An aspartate on a loop of the target is the landmark of this site: the nanobody surrounds it with serine, tryptophan and threonine, each offering a hydrogen bond. The target is GlmU from Actinomycetota, the bifunctional UDP-N-acetylglucosamine diphosphorylase/glucosamine-1-phosphate N-acetyltransferase, and the sequence here may cover just one domain.

Target sequence: MNDRWQLALAERELRARINKQWLANGVTMVDPRQTFIDVTVQIGKDVTLLPGTILQGATVIGDNCEIGPNTRLIDTVVGSGSHVESTVARTSTIGKNAHVGPFANLEPRSSVADNAITSSFYDGQQ

Starting nanobody (VHH, 123 residues): EVQLVESGGGLVQPGGSLRLSCAASGFTFSSATMSWVRQAPGKGLEWIGTIGYNGGPNYNPSLKSLVTISRDNSKNTLYLQMNSLRAEDTATYYCAAMVYYSDSSGFDAERYWGQGTTVTVSS

Here is the predicted structure of the unmutated complex.
């Protein structure tokens, strides 16, 4: 028995179900097969998710955000109207109308202010 | 005022088990998404897992076999069960709440933190 193969198939089915629900609720996904959303995540209206986006834990995406590509957010709040590109963020807060990345790293408990525009390779710390 | 108060930490021997509690007040607990996070001495915060207001938990893959998260909405309490504890599980454990709202800016959330409870795994 190859339990890892069976687990992978189960994860693929769960991803399809979660993504179908968000697509029906008006979230845009450029490639649903490359979009990974935990069941505990909440997403606002008119959000676009680009390929390689991973949303985990209690992550919240406000209205009108664009997330991705290649972006992983864990327990992170993204304020409405923000753009987050090629970024890893852990237990952090991104404000409204912020532009983060590419290649940003937000350490836990760090924050990006409303309307901020980060540099490439930005390293946010508490 | 939102309050999250962790309890149940302490000294435990390797291989032991421990259940942590987080008592919540000042918000509608049944509508919030709850997380456990830990910080080992000298290390950064590590996400353990999250439990939604109407669903089962999901976990950091590296910790999934070691922990179980549950909630009791009638008692406004979040739980973390840890089994087969090892020295590397020594950390301060924090409860966190994500509370949703909508205002003139649209859909949003506020995160609240507990004070933490310390678990020490040592012989």
């Amino acid at each position: 028995m190859n339990d890892r193969w069976q687990l992978a198939l189960a994860e693929r089915e769960l991803r399809a179900r979660i993504n179908k629900q968000w697509l029906a609720n008006g979230v845009t996904m450029v490639d649903p097969r490359q979009t990974f959303i935990d069941v505990t995540v909440q997403i606002g209206k008119d959000v676009t998710l680009l390929p390689g986006t991973i949303l985990q834990g209690a992550t919240v995406i406000g209205d009108n955000c664009e997330i991705g590509p290649n972006t992983r957010l864990i327990d992170t709040v993204v304020g409405s109207g923000s753009h987050v590109e090629s970024t890893v963020a852990r237990t952090s807060t991104i404000g409204k109308n912020a532009h983060v990345g590419p290649f940003a790293n937000l350490e836990p408990r760090s924050s990006v202010a409303d309307n901020a525009i980060t540099s490439s390779f930005y390293d946010g710390q508490q | 005022e939102v309050q999250l108060v962790e309890s149940g930490g302490g000294l435990v021997q390797p291989g032991g088990s421990l259940r942590l509690s987080c008592a919540a007040s000042g918000f509608t607990f049944s509508s919030a998404t709850m997380s456990w996070v830990r910080q080992a001495p000298g290390k950064g915060l590590e996400w353990i897992g999250t439990i939604g207001y109407n669903g089962g938990p999901n976990y950091n893959p590296s910790l999934k076999s070691l922990v179980t998260i549950s909630r009791d909405n009638s008692k406004n309490t979040l739980y973390l069960q840890m089994n087969s504890l090892r020295a590397e599980d020594t950390a301060t454990y924090y409860c966190a709440a994500m509370v949703y709202y909508s205002d003139s800016s649209g859909f949003d959330a506020e995160r609240y933190w507990g004070q933490g409870t310390t678990v020490t795994v040592s012989s």

All structures and binding outcomes here are computed predictions about the interface, and none has been checked by experiment. Numbering runs sequentially along each chain and follows no antibody scheme.

That aspartate is target D75, and its partners are binder S35, W47 and T50. The binder's CDR2 lies by target D38 and T40, while CDR3 spreads over target V60 toward S80, T93 and K96. Binder framework residues L45 and W113 rest against target R109. Each round changes the incumbent, meaning the best design so far.

## Round 1: R111L

Binder R111, in CDR3, hydrogen-bonds to target T93 and to the backbone of target D75 and S92. Carrying R111L, the binder is predicted to interact far more weakly than the incumbent does.

The variant has no reliable docked arrangement, so its contacts are unknown. Leucine's side chain cannot donate hydrogen bonds, which probably makes it a poor partner for these polar loops. R111 stays.

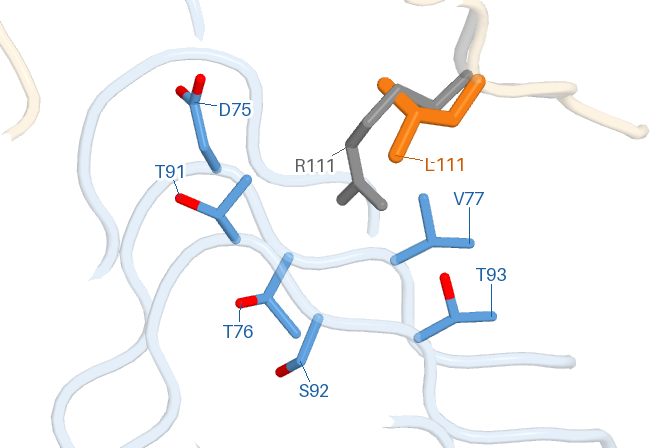
R111L overlaid on the incumbent's pose, with the old side chain in gray, the new one in orange and target residues, including D75, S92 and T93, in blue. Dashes in these pictures mark polar contacts in a single prediction; the description keeps to bonds found in a majority of the models.

## Round 2: N58S

Binder N58, in CDR2, rests against target D38 and hydrogen-bonds to target T40. Modelled against the target, variant N58S shows a gain in affinity.

The serine still sits against D38 and now hydrogen-bonds to it. That bond may help, or a smaller side chain may simply fit better beside this loop. N58S becomes part of the incumbent.

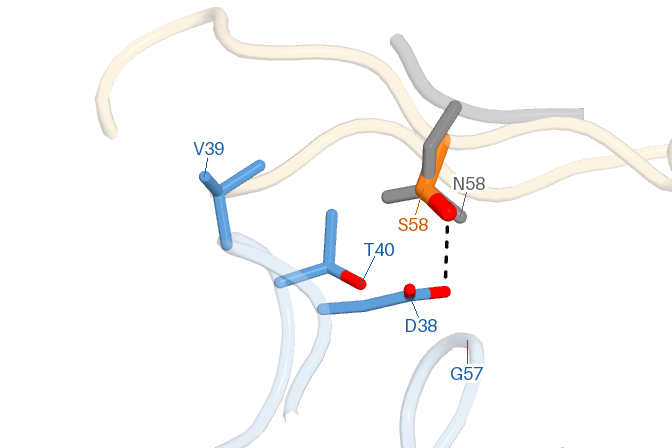
N58S beside target D38, V39, T40 and G57.

## Round 3: E110R

This swap reverses the charge of binder E110, a CDR3 residue with no consistent target contact. Against the incumbent, E110R is predicted to bind far more weakly.

No dependable complex emerges, and the direct contacts don't explain why. One possibility is that the glutamate helps shape CDR3, and that a positive charge next to binder R111 disturbs the loop. E110 is kept.

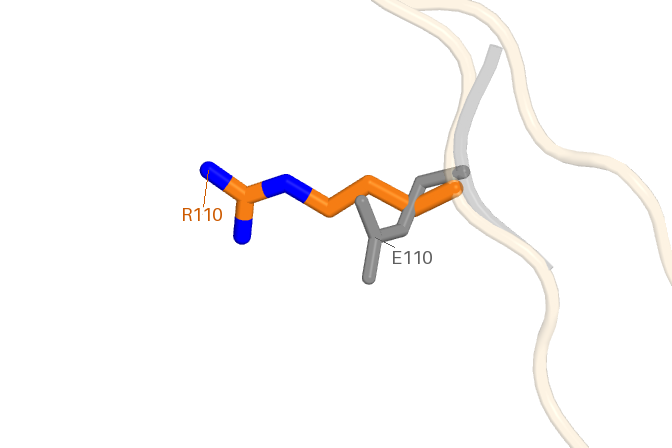
E110R overlaid on the incumbent's pose, with no target residue near enough to draw.

## Round 4: D108Q

Binder D108, in CDR3, forms a salt bridge with target K96. With D108Q on the binder, computed binding is about level with the incumbent's.

The glutamine only grazes target S80 and K96, and binder F107 loses its backbone hydrogen bond to S80. The salt bridge seems dispensable, perhaps because binder D103 can also pair with K96. The incumbent keeps D108.

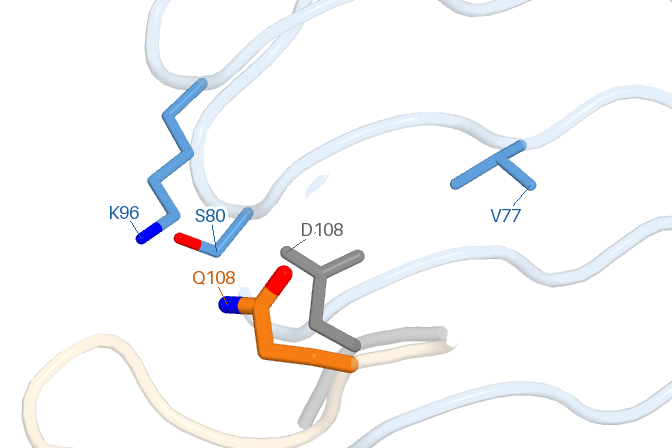
D108Q with target V77, S80 and K96.

## Round 5: I51R and G56Y

Both swaps fall in CDR2, where binder I51 brushes target T40 and binder G56 brushes target V39 and T40. Carrying I51R and G56Y, the binder is severely impaired in predicted binding relative to the incumbent.

It cannot be placed on the target with confidence. Arginine may disrupt a position that usually faces into the nanobody fold, or tyrosine may crowd a turn suited to glycine. The pair doesn't tell us which matters, and both are dropped.

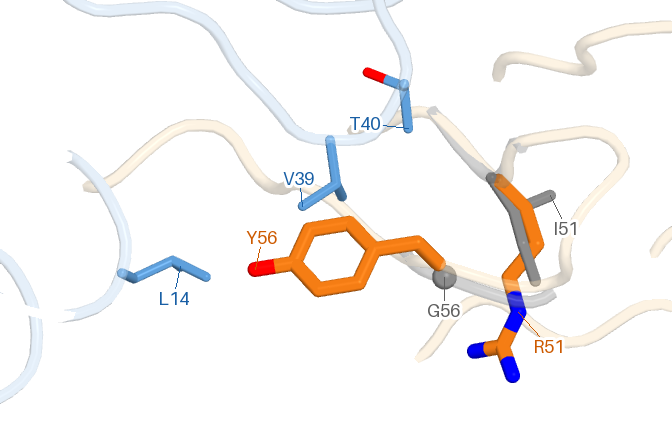
I51R and G56Y overlaid on the incumbent's pose, near target L14, V39 and T40.

## Round 6: R111L

R111L comes up again, now with serine at binder position 58. The arginine still bonds to target T93 and the backbone of target D75 and S92. With leucine there, the modelled interaction is much weaker than the incumbent's.

Again there is no trustworthy pose. The gain in CDR2 apparently cannot make up for losing the arginine, so the swap is discarded.

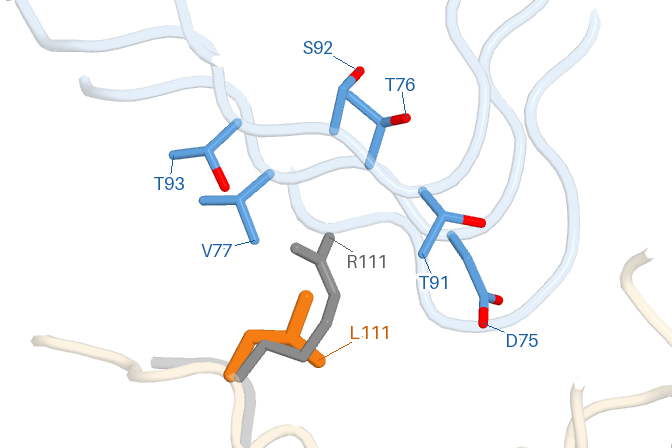
R111L superimposed on the incumbent's pose, with target D75, T91, S92 and T93.

## Round 7: S105Y and R111L

Binder S105, in CDR3, lies against target K96 and makes a backbone hydrogen bond to target S80. Its swap to tyrosine comes with R111L, which removes the side chain bonding to target D75, S92 and T93. This variant shows a large loss in predicted affinity.

Its binding mode is unresolved. R111L alone is enough for a drop of this kind, so we learn little about tyrosine at 105. Neither swap is carried forward.

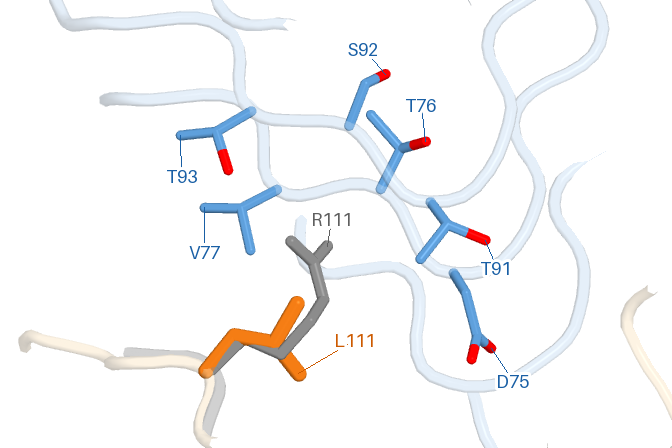
The R111L swap of this variant, overlaid on the incumbent's pose near target D75, S92 and T93.

## Round 8: F107N and R111F

Binder F107, in CDR3, lies across target Q42, I43, G44 and V60, with backbone hydrogen bonds to target D63 and S80. It becomes asparagine, while binder R111, the partner of target D75, S92 and T93, becomes phenylalanine. Next to the incumbent, the pair is computed to be far weaker.

There is no credible complex to inspect. Losing both a broad aromatic contact and the arginine's hydrogen bonds is a plausible cause, though their shares can't be separated. The incumbent stands.

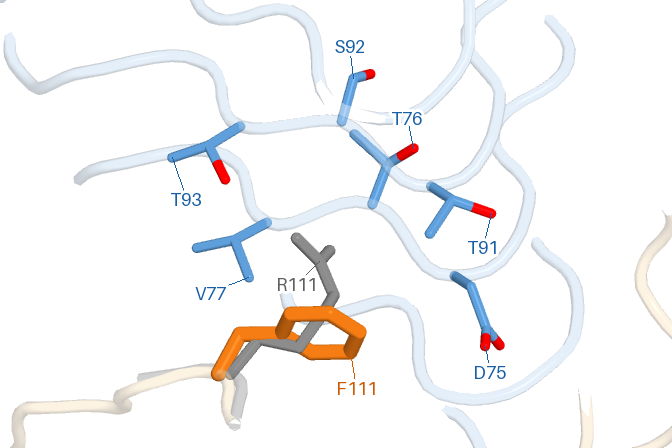
The R111F swap of this variant, overlaid on the incumbent's pose beside target D75, V77, S92 and T93.

## Round 9: S105N

Here binder S105, which touches target K96 and bonds through its backbone to target S80, changes alone. S105N leaves predicted binding essentially flat against the incumbent.

The asparagine still leans on K96, but the S80 bond is gone, as is the salt bridge from binder D103 to K96. Together with round 4, this suggests that individual polar contacts around K96 have some slack. S105 is retained.

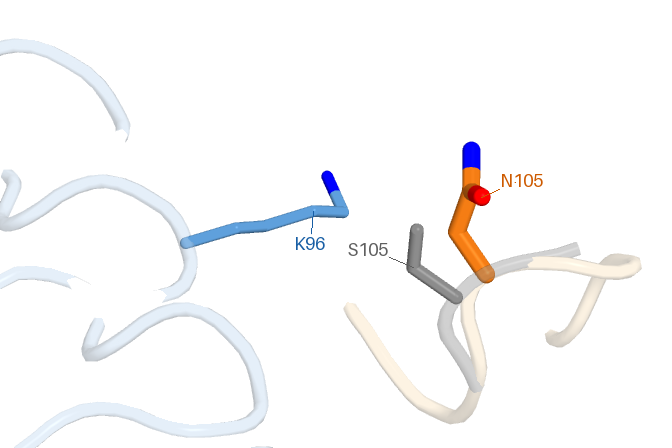
S105N next to target K96.

## Round 10: T50R

Binder T50, in CDR2, nestles against target T40, G57 and A58 and hydrogen-bonds to target D75. Carrying T50R, the binder is expected to bind far less well than the incumbent.

No convincing pose is found. Arginine near an aspartate can look attractive, but the threonine sits in close quarters, and a long side chain probably has nowhere to go. T50 stays.

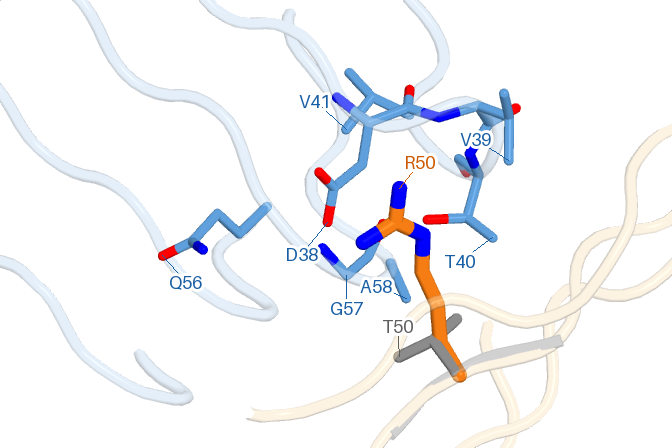
T50R overlaid on the incumbent's pose, among target D38, T40, Q56, G57 and A58.

## Round 11: R111S

This swap puts a small polar residue in place of binder R111, which reaches target T93 and the backbone of target D75 and S92. With R111S, the predicted interaction is far weaker than the incumbent's.

The variant's position on the target is uncertain. Since serine fares as poorly as leucine, polarity alone seems insufficient, and the site likely needs arginine's reach and charged, hydrogen-donating tip. The swap is dropped.

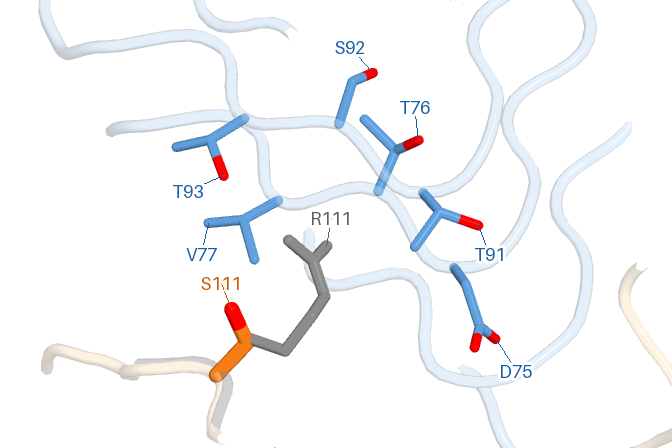
R111S laid over the incumbent's pose, with target D75, T76, S92 and T93.

## Round 12: F107Y and R111D

F107Y adds a hydroxyl to the binder ring that covers target Q42, I43, G44 and V60. R111D reverses the binder's charge beside target D75, S92 and T93. Modelled against the target, the variant suffers a large loss in affinity.

Its contacts can't be read reliably. Aspartate is short and would be a poor match for backbone carbonyl oxygens, which fits the other results at 111. The tyrosine's own effect remains unknown, and neither swap is kept.

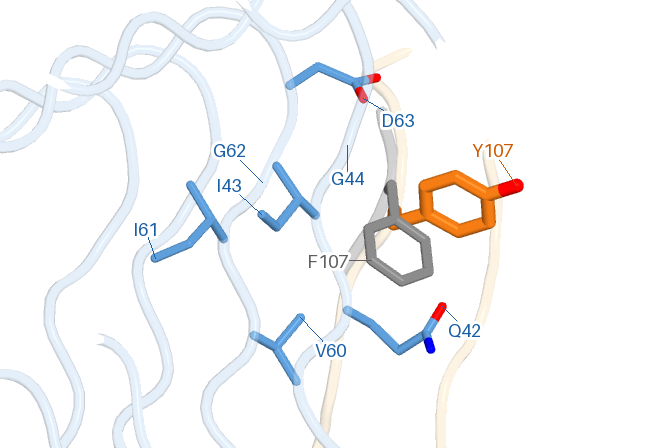
The F107Y swap of this variant, overlaid on the incumbent's pose by target Q42, I43, G44, V60 and D63.

## Round 13: Y53R

Binder Y53, in CDR2, rests against target Q42. Compared with the incumbent, Y53R is predicted to bind more strongly.

The arginine hydrogen-bonds to Q42, and elsewhere a salt bridge appears between binder K64 and target E11, on a helix. A flexible donor may suit the glutamine's amide better than a ring does, though the new salt bridge could contribute too. Y53R joins N58S in the incumbent.

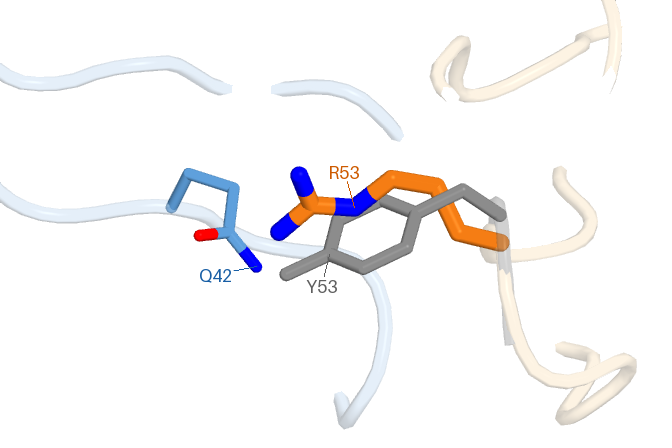
Y53R beside target Q42.

## Round 14: P57T and S58A

In CDR2, binder P57 only skims target V39 and T40. Binder S58 sits against target D38 and, in this incumbent, hydrogen-bonds to both D38 and T40. With P57T and S58A on the binder, computed binding goes up.

The threonine's contact is as light as the proline's, and the alanine stays against D38 without the serine's hydrogen bonds. The contacts therefore don't explain the gain. Removing proline may relax the backbone, and small size may matter more at 58 than hydrogen bonding, but neither swap can take the credit alone. Both are carried forward.

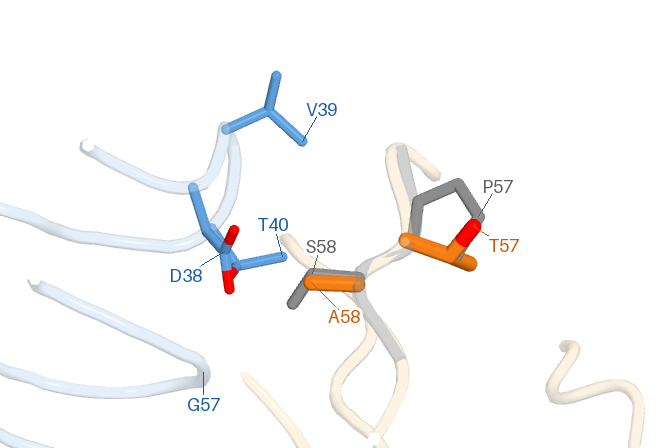
P57T and S58A with target D38, V39, T40 and G57.

## Round 15: T57S

T57S removes a methyl group from binder T57, which lightly touches target V39 and T40. Carrying it, the binder is about unchanged in predicted binding relative to the incumbent.

Serine makes the same glancing contacts, so the methyl probably adds little. The incumbent keeps T57.

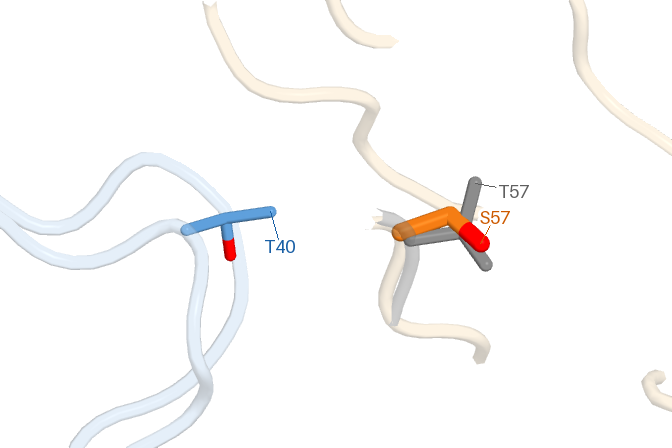
T57S near target T40.

## The best design and what the predictions favor

The best design overall is the one from round 14. It differs from the start by Y53R, P57T and N58A, all in CDR2, and is predicted to bind far better, with a confidently modelled interface.

Final sequence: EVQLVESGGGLVQPGGSLRLSCAASGFTFSSATMSWVRQAPGKGLEWIGTIGRNGGTAYNPSLKSLVTISRDNSKNTLYLQMNSLRAEDTATYYCAAMVYYSDSSGFDAERYWGQGTTVTVSS

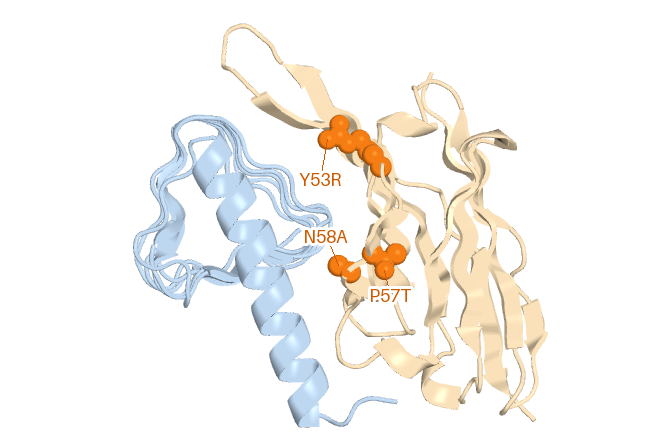
The whole final complex, with the target in pale blue, the binder in pale orange and the side chains changed by Y53R, P57T and N58A as orange spheres.

The predictions favor arginine at binder position 111, reaching target T93 and the backbone of target D75 and S92. They also favor a compact threonine at 50, which joins binder S35 and W47 around D75. Binder M98, Y100, F107 and A109 cover target V60 with nonpolar and aromatic surface, although no swap tests that patch in isolation.

In CDR2, the favored combination is arginine at 53 facing target Q42, threonine or serine at 57, and a small residue at 58 against target D38. Near target K96 there is more freedom, since asparagine at binder 105 or glutamine at 108 makes little predicted difference.

The predictions argue against replacing binder R111, putting a long charged side chain like arginine at 50, or combining I51R with G56Y. They also favor keeping binder E110 over reversing its charge, even though it makes no lasting contact with the target.